The target was the antibiotic biosynthesis monooxygenase from Desulfomicrobium.

Target sequence: MIISLIKIYPATGHAADIIDVFQSVKVLLASVPDCLHATVSIEGDENGAIFYLEKWRSREALDDHLRSSTYMMVLEALEFSCKNPEVSFFDGVEVGGLDVVEIARSVTASFS

Starting minibinder sequence: MRRRDYTPRERGLRLAFYKALAILENIRRAGGGPEEEEEVRDRAVEAFVAARELGLDIGEEAARLLPRSREVVEEYGEEAERVLEERR

Co-folded model of the target and the binder:
């Protein structure tokens, strides 16, 4: 499973444009079964950076997406950043959900 | 990745073009035919025409960068040339 994470520093006046692009990409990816998740968000209490996250079933599926006309839209959105955007890809396995928190807190709460 | 600097209008046209192209490819992948493509085709051709009027070489760029899209790009590039000739 691959996670793609992009952080964009919106140039003044362009935050809505960037969000609109990523919303359009989400709609296009809704018909791509190997895209497990796509979402865009804004930091609320900092400089208003925009995060775009995708979750892909396989490296091969991600690579096809990176070569696609849809990804040209992502690349155009990156050009609205006033600083170099940060792009990262992670290969990994989900280790769990809230149970991870519950287990950790139970071990910490154990006393003799 | 840094590309050629474009004006906001030029970036808008590039976005419209690549969006229309992505929609067309999704329709074809889902087994859609010419009827399903017709409205998106017009948008792609309009984006192609507008880009050519601004001196943008978006069709050649797309064909180079997106080899799997080359046939679609050539198809709509030819239609855009016909539209431009009709306007003269």
């Amino acid at each position: 499973m691959i996670i793609s994470l992009i952080k964009i520093y919106p140039a003044t006046g362009h935050a809505a444009d960037i969000i609109d692009v990523f919303q359009s990409v989400k709609v296009l990816l809704a018909s791509v079964p190997d895209c497990l998740h796509a979402t865009v968000s804004i930091e609320g209490d900092e400089n208003g950076a925009i995060f775009y996250l995708e979750k892909w079933r396989s490296r091969e599926a991600l690579d096809d997406h990176l070569r696609s006309s849809t990804y040209m839209m992502v690349l155009e959105a990156l050009e609205f950043s006033c600083k170099n955007p940060e792009v990262s890809f992670f290969d990994g396995v989900e280790v769990g959900g809230l149970d991870v928190v519950e287990i950790a807190r139970s071990v910490t709460a154990s006393f003799s | 990745m840094r590309r050629r600097d474009y004006t906001p209008r030029e970036r808008g046209l590039r976005l419209a073009f690549y969006k229309a192209l992505a929609i067309l490819e999704n329709i074809r992948r889902a087994g859609g035919g010419p009827e399903e493509e017709e409205e998106v085709r017009d948008r792609a051709v309009e984006a192609f025409v507008a880009a050519r009027e601004l001196g943008l070489d978006i069709g050649e760029e797309a064909a180079r960068l997106l080899p799997r899209s080359r046939e679609v790009v050539e198809e709509y590039g030819e239609e855009a040339e016909r539209v431009l000739e009709e306007r003269r």

All structures and changes in binding described here were predicted by computation, and none was checked by experiment.

## Candidate 1: K19I

The binder bearing K19I was predicted to underperform the starting design. Lys19, in the binder's first helix, had rested against the target's Met73. Isoleucine kept that contact, but the binder's nearby Ala22 lost its packing on target Leu28. A hydrophobic residue seems a natural partner for methionine, yet the flexible lysine may have fitted better than a branched side chain. The starting sequence remained the working design.

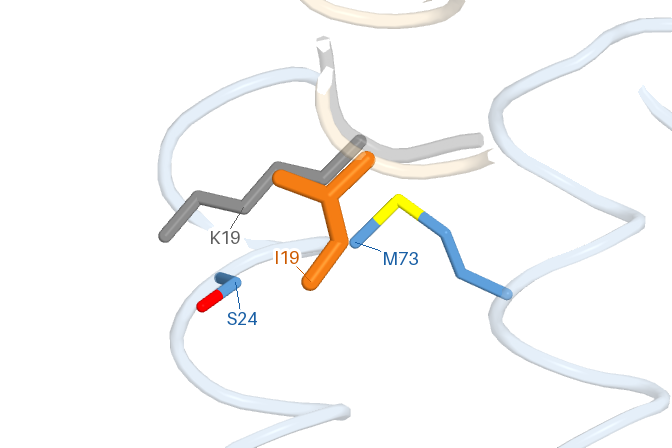
K19I beside target Ser24 and Met73, with the old side chain in gray, the new one in orange and target residues in blue. These views use one predicted model apiece and draw its polar contacts as dashes; the text goes by what most predictions agree on, which may be fewer bonds.

## Candidate 2: Y18F and E25I

The Y18F/E25I variant showed greatly reduced predicted binding. In the first helix, Tyr18 had packed against target Met72, and Glu25 had hydrogen-bonded to target Ser69. Phenylalanine lacks the tyrosine hydroxyl, and an isoleucine side chain cannot form hydrogen bonds. The variant could not be placed reliably on the target, and the two effects could not be separated.

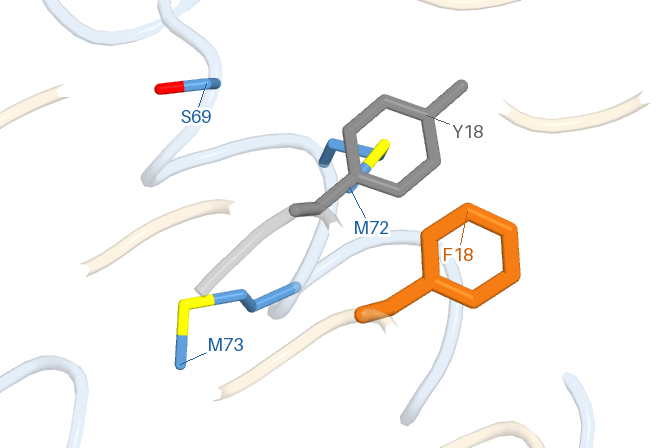
Y18F with target Ser69, Met72 and Met73.

## Candidate 3: A22M and E61H

The model suggested that A22M with E61H left affinity far lower than before. The binder's Ala22 had nestled against target Leu28, Ser69 and Thr70, its backbone hydrogen-bonded to Ser69, while Glu61 in the third helix only grazed target Met72. No dependable complex emerged. Crowding by methionine in an alanine-sized space was a plausible cause, though E61H may have contributed.

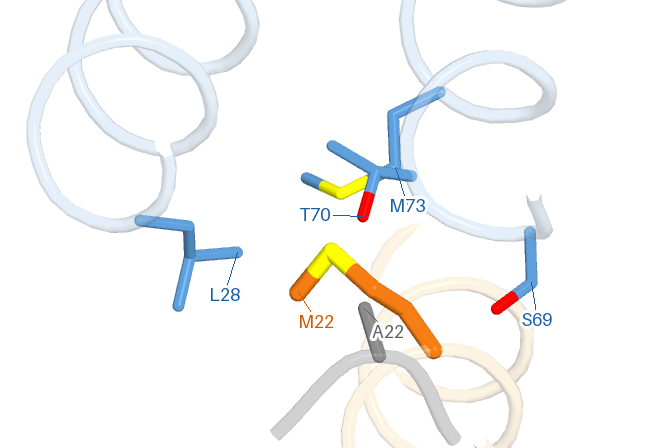
A22M among target Leu28, Ser69, Thr70 and Met73.

## Candidate 4: N26R and R68L

The N26R/R68L variant was expected to lose affinity. The binder's Asn26 had hydrogen-bonded to target Ser31 and the backbone of target Leu28, whereas arginine merely lay against Leu28. In the fourth helix, Arg68 had formed a salt bridge with target Asp64, despite the like charge of target Arg67 nearby; leucine found no lasting partner. Either loss of polar contacts could have mattered.

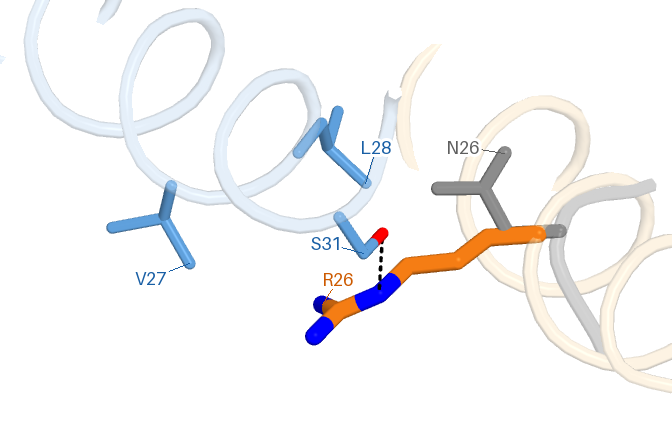
N26R near target Val27, Leu28 and Ser31.

## Candidate 5: R43A and L56P

I'd call R43A with L56P a predicted winner for binding, and both mutations entered the working design. Neither position, in the binder's second and third helices respectively, had steady contact with the target before or after. Elsewhere, the binder's Pro8 gained packing against target His14. Proline restricts the backbone and might have adjusted the binder's shape, but the contacts offered no direct explanation.

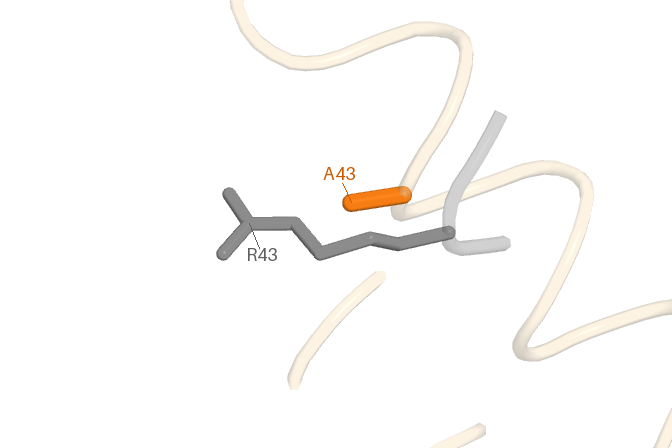
R43A, with no target residue close enough to be drawn.

## Candidate 6: R11K and R14A

The binder bearing R11K and R14A fell far short of the working design in the predictions. In the first helix, Arg11 had formed salt bridges with target Glu76 and Glu79 and leaned on Phe80, while Arg14 also paired with Glu76. The variant had no trustworthy bound arrangement. Lysine keeps the charge but lacks arginine's broad hydrogen-bonding group, and alanine offers neither, so together they probably served this acidic patch poorly.

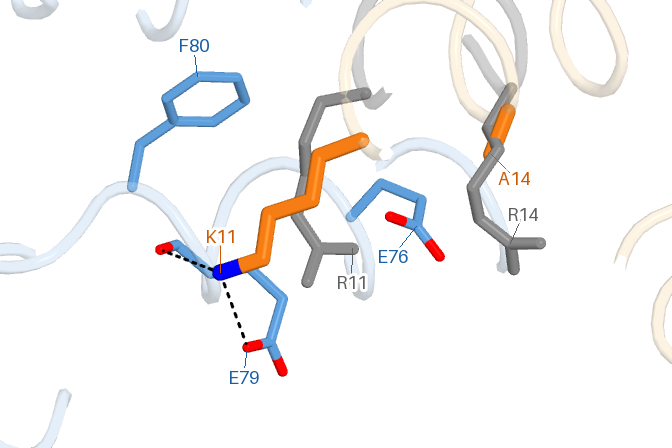
R11K and R14A with target Glu76, Glu79 and Phe80.

## Candidate 7: P8S and Y18Q

The P8S/Y18Q variant showed much weaker computed binding. The binder's Pro8 had packed against target His14, and its Tyr18 against target Met72. Both replacements traded a ring for a polar side chain with less packing surface. That may explain the decline, but the variant's position on the target was too uncertain to reveal new contacts.

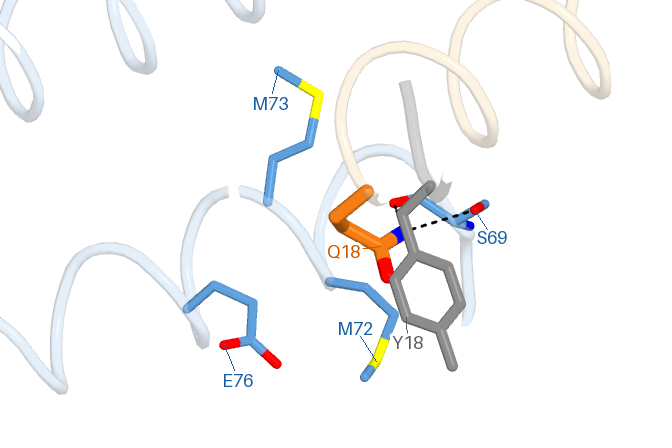
Y18Q with target Ser69, Met72, Met73 and Glu76.

## Candidate 8: L15Y and I23R

The model put affinity far lower after L15Y and I23R. In the working design, Leu15 sat against target Val21, Glu76 and Phe80. Tyrosine kept Val21 but exchanged the others for Met73, while binder position 23 only brushed target Leu28 with either side chain. The binder's Pro8 and Leu21 also lost their packing on target His14 and Ser69, respectively, suggesting that the bulkier ring may have displaced the helix, although L15Y was not tested alone.

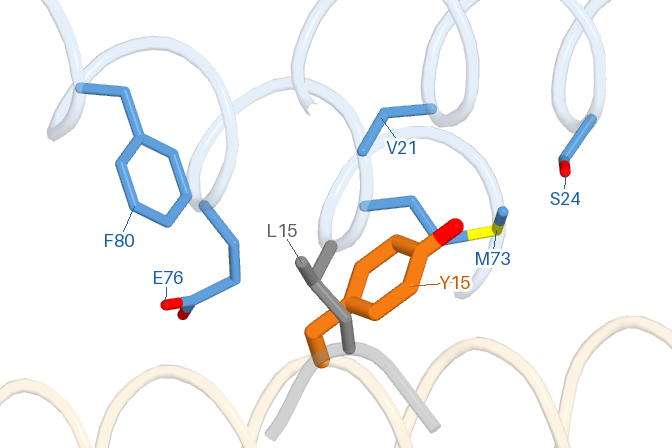
L15Y among target Val21, Ser24, Met73, Glu76 and Phe80.

## Candidate 9: E25L

The E25L variant was predicted to lose a great deal of affinity. The binder's Glu25 by now made only glancing contact with target Ser69, yet with leucine there the complex could not be modelled with confidence. So slight a contact did not explain so large a drop. Together with candidate 2, the result hinted that this position favored a polar or charged residue.

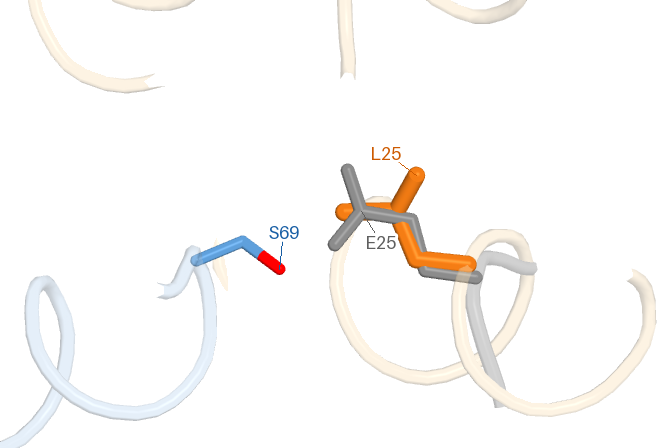
E25L near target Ser69, with the variant laid onto the earlier design's pose.

## Candidate 10: L21H and R68Y

I'd call L21H with R68Y a heavy loser for predicted binding. The binder's Leu21 had rested on target Ser69, and its Arg68 at this stage hydrogen-bonded to the backbone of target Asp64. No convincing placement was found for the variant. Rigid aromatic rings may have been poor substitutes for leucine's shape or arginine's reach.

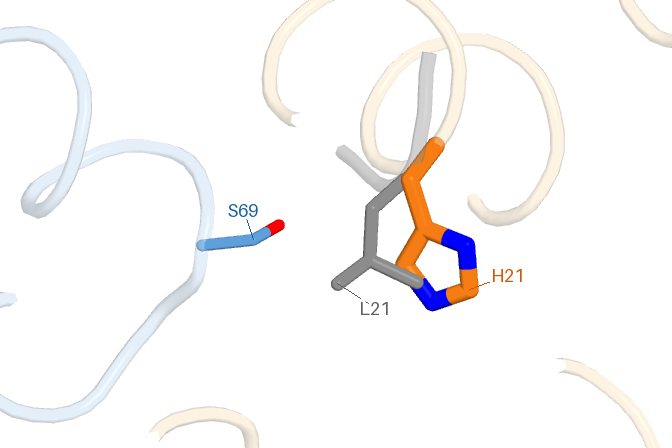
L21H beside target Ser69.

## Candidate 11: L66R

The binder bearing L66R was predicted to outperform the working design, and replaced it. Leu66, in a binder loop, had packed against target Ser68, Ser69 and Met72. Arginine retained Ser68 and donated a hydrogen bond to the backbone of target Asp64. Meanwhile, the binder's Tyr18 and Leu65 gained packing on Ser69, and its Glu61 on Met72. The long side chain apparently added a polar anchor while other residues covered the surface that leucine had left.

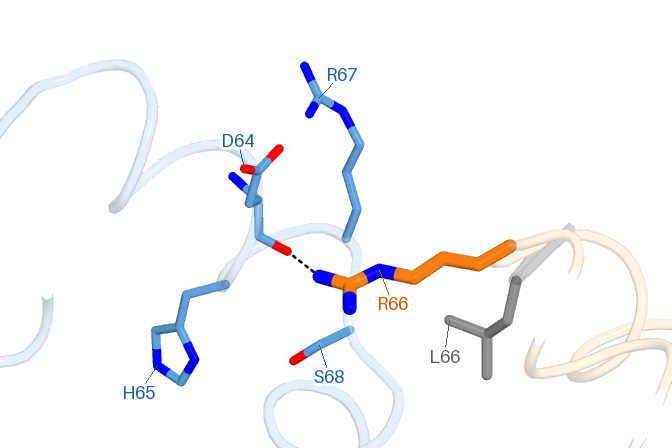
L66R with target Asp64, His65, Arg67 and Ser68, the old binder laid onto the new pose.

## Candidate 12: N26H and R29H

The N26H/R29H variant showed sharply reduced binding in the model. The binder's His26 kept the hydrogen bond to target Ser31 but lost the one to the Leu28 backbone, and His29 gave up arginine's faint contact with target Ser31 and Val32. Other binder residues loosened too: Tyr18 from target Ser69, Ala22 from Leu28, and Arg66 from the Asp64 backbone. As in candidate 4, asparagine's compact amide seemed hard to replace, though both candidates carried a second mutation.

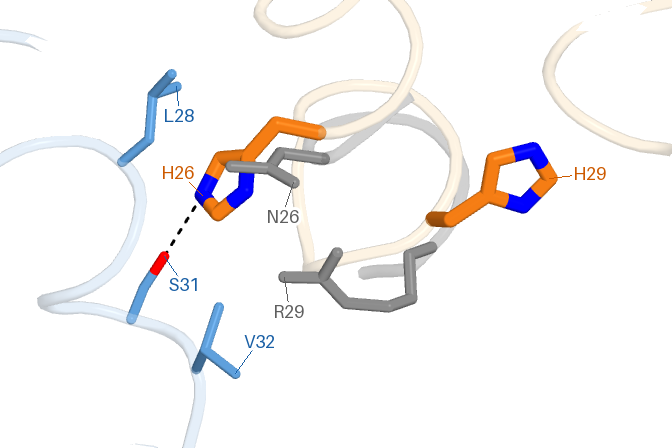
N26H and R29H with target Leu28, Ser31 and Val32.

## Candidate 13: L65Y

The model suggested that L65Y lowered affinity. Leu65, in the binder's loop, had lain against target Ser69 and Met72, but tyrosine packed against target Arg67 instead. Its neighbour in the binder, Arg66, lost the hydrogen bond to the target's Asp64 backbone. The larger ring probably changed how the loop sat.

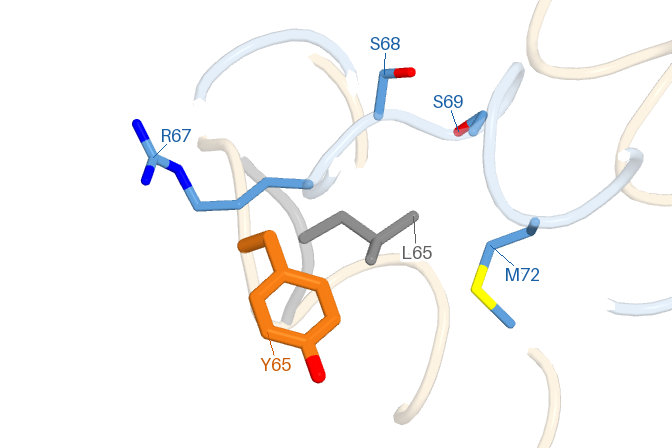
L65Y with target Arg67, Ser68, Ser69 and Met72.

## Candidate 14: P8D and L21V

The P8D/L21V variant was expected to gain affinity, and became the working design. The binder's Pro8 no longer had a steady partner, and aspartate only skimmed target His14 and Phe80. Val21 packed against target Ser69 as leucine had.

The larger changes lay elsewhere. The binder's Tyr18 backbone gained a hydrogen bond to Ser69, its Arg66 formed a backbone-to-backbone bond with target Arg67, and its Leu65 picked up target Ser68 while leaving Met72. Ser69 also lost its packing with binder Ala22 and its hydrogen bond with binder Glu25. The smaller valine may have let the backbone settle closer, but neither mutation was tested alone.

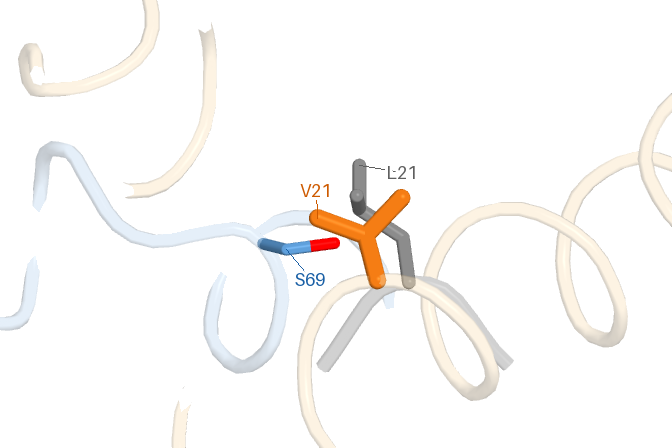
L21V beside target Ser69.

## Candidate 15: Y18L

I'd call Y18L a loser for predicted binding. Leucine preserved tyrosine's backbone hydrogen bond to target Ser69 and its packing on Ser69 and Met72, and added Met73. The binder's Leu65 regained Met72, while its Ala22 gained a backbone hydrogen bond to Ser69 but lost target Thr70. These contacts did not account for the decline; perhaps the broad ring fitted the surface better.

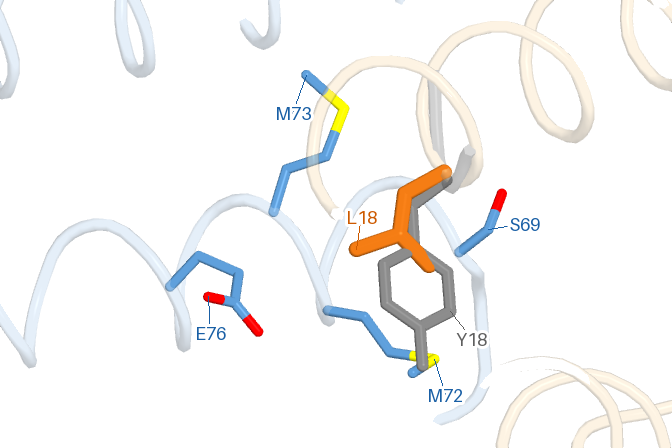
Y18L with target Ser69, Met72, Met73 and Glu76.

## Candidate 16: K19L

The binder bearing K19L was predicted to underperform the working design by a wide margin. Its Lys19 had still rested on target Met73, and with leucine no reliable complex was obtained. Since isoleucine had also fared worse, lysine's charge or unbranched reach probably supplied something that hydrophobicity alone could not.

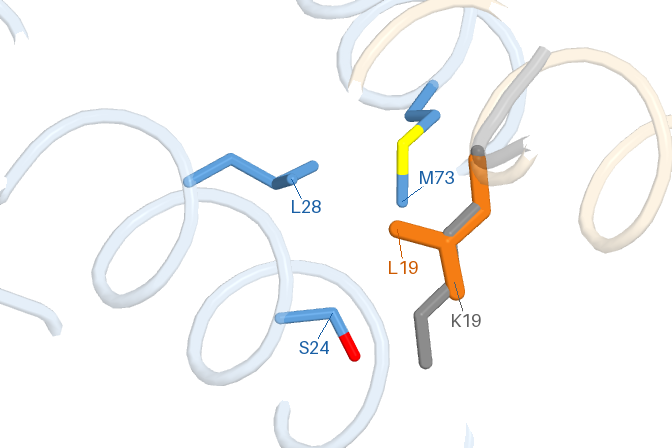
K19L with target Ser24, Leu28 and Met73, the variant laid onto the earlier design's pose.

## The final design

The best design was candidate 14, which carried P8D, L21V, R43A, L56P and L66R. It was predicted to bind far better than the starting design, with a confidently modelled interface.

Final sequence: MRRRDYTDRERGLRLAFYKAVAILENIRRAGGGPEEEEEVRDAAVEAFVAARELGPDIGEEAARLRPRSREVVEEYGEEAERVLEERR

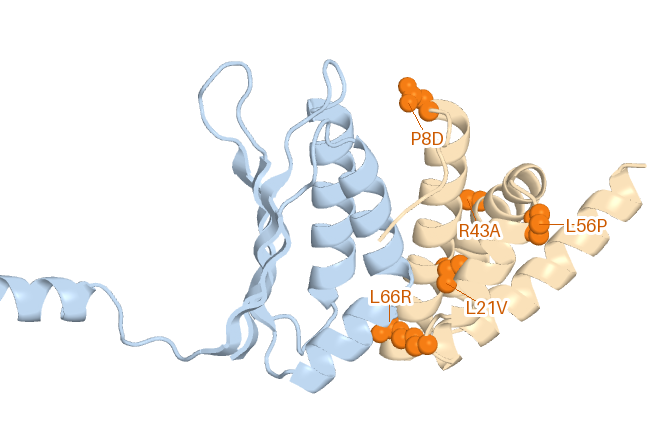
The final complex, with the target in pale blue, the binder in pale orange and side chains that differ from the start as orange spheres.

## What the target wanted

The predictions favored an interface carried mainly by the binder's first helix. At one end, Arg11 and Arg14 met the target's acidic patch at Glu76 and Glu79. In the middle, the preferred binder residues were leucine at 15 against target Val21 and Met73, tyrosine at 18 over Ser69 and Met72, lysine at 19 on Met73, a modest aliphatic residue at 21 on Ser69, and alanine at 22 against Leu28 and Thr70. At the other end, the binder's Asn26 hydrogen-bonded to the target's Leu28 backbone and, along with binder Arg29, to Ser31. In the binder's loop, the predictions favored leucine at 65 and arginine at 66, which finally formed a salt bridge with target Asp64.

Single mutations argued against branched hydrophobic residues at binder position 19, leucine at 18 or 25, and tyrosine at 65. Paired mutations argued, less directly, against shortening the arginines at 11 and 14, adding bulk at 15, 21 or 22, and replacing Asn26 or Arg68. Overall, the predictions favored closely fitting side chains and well-placed polar groups over extra hydrophobic surface.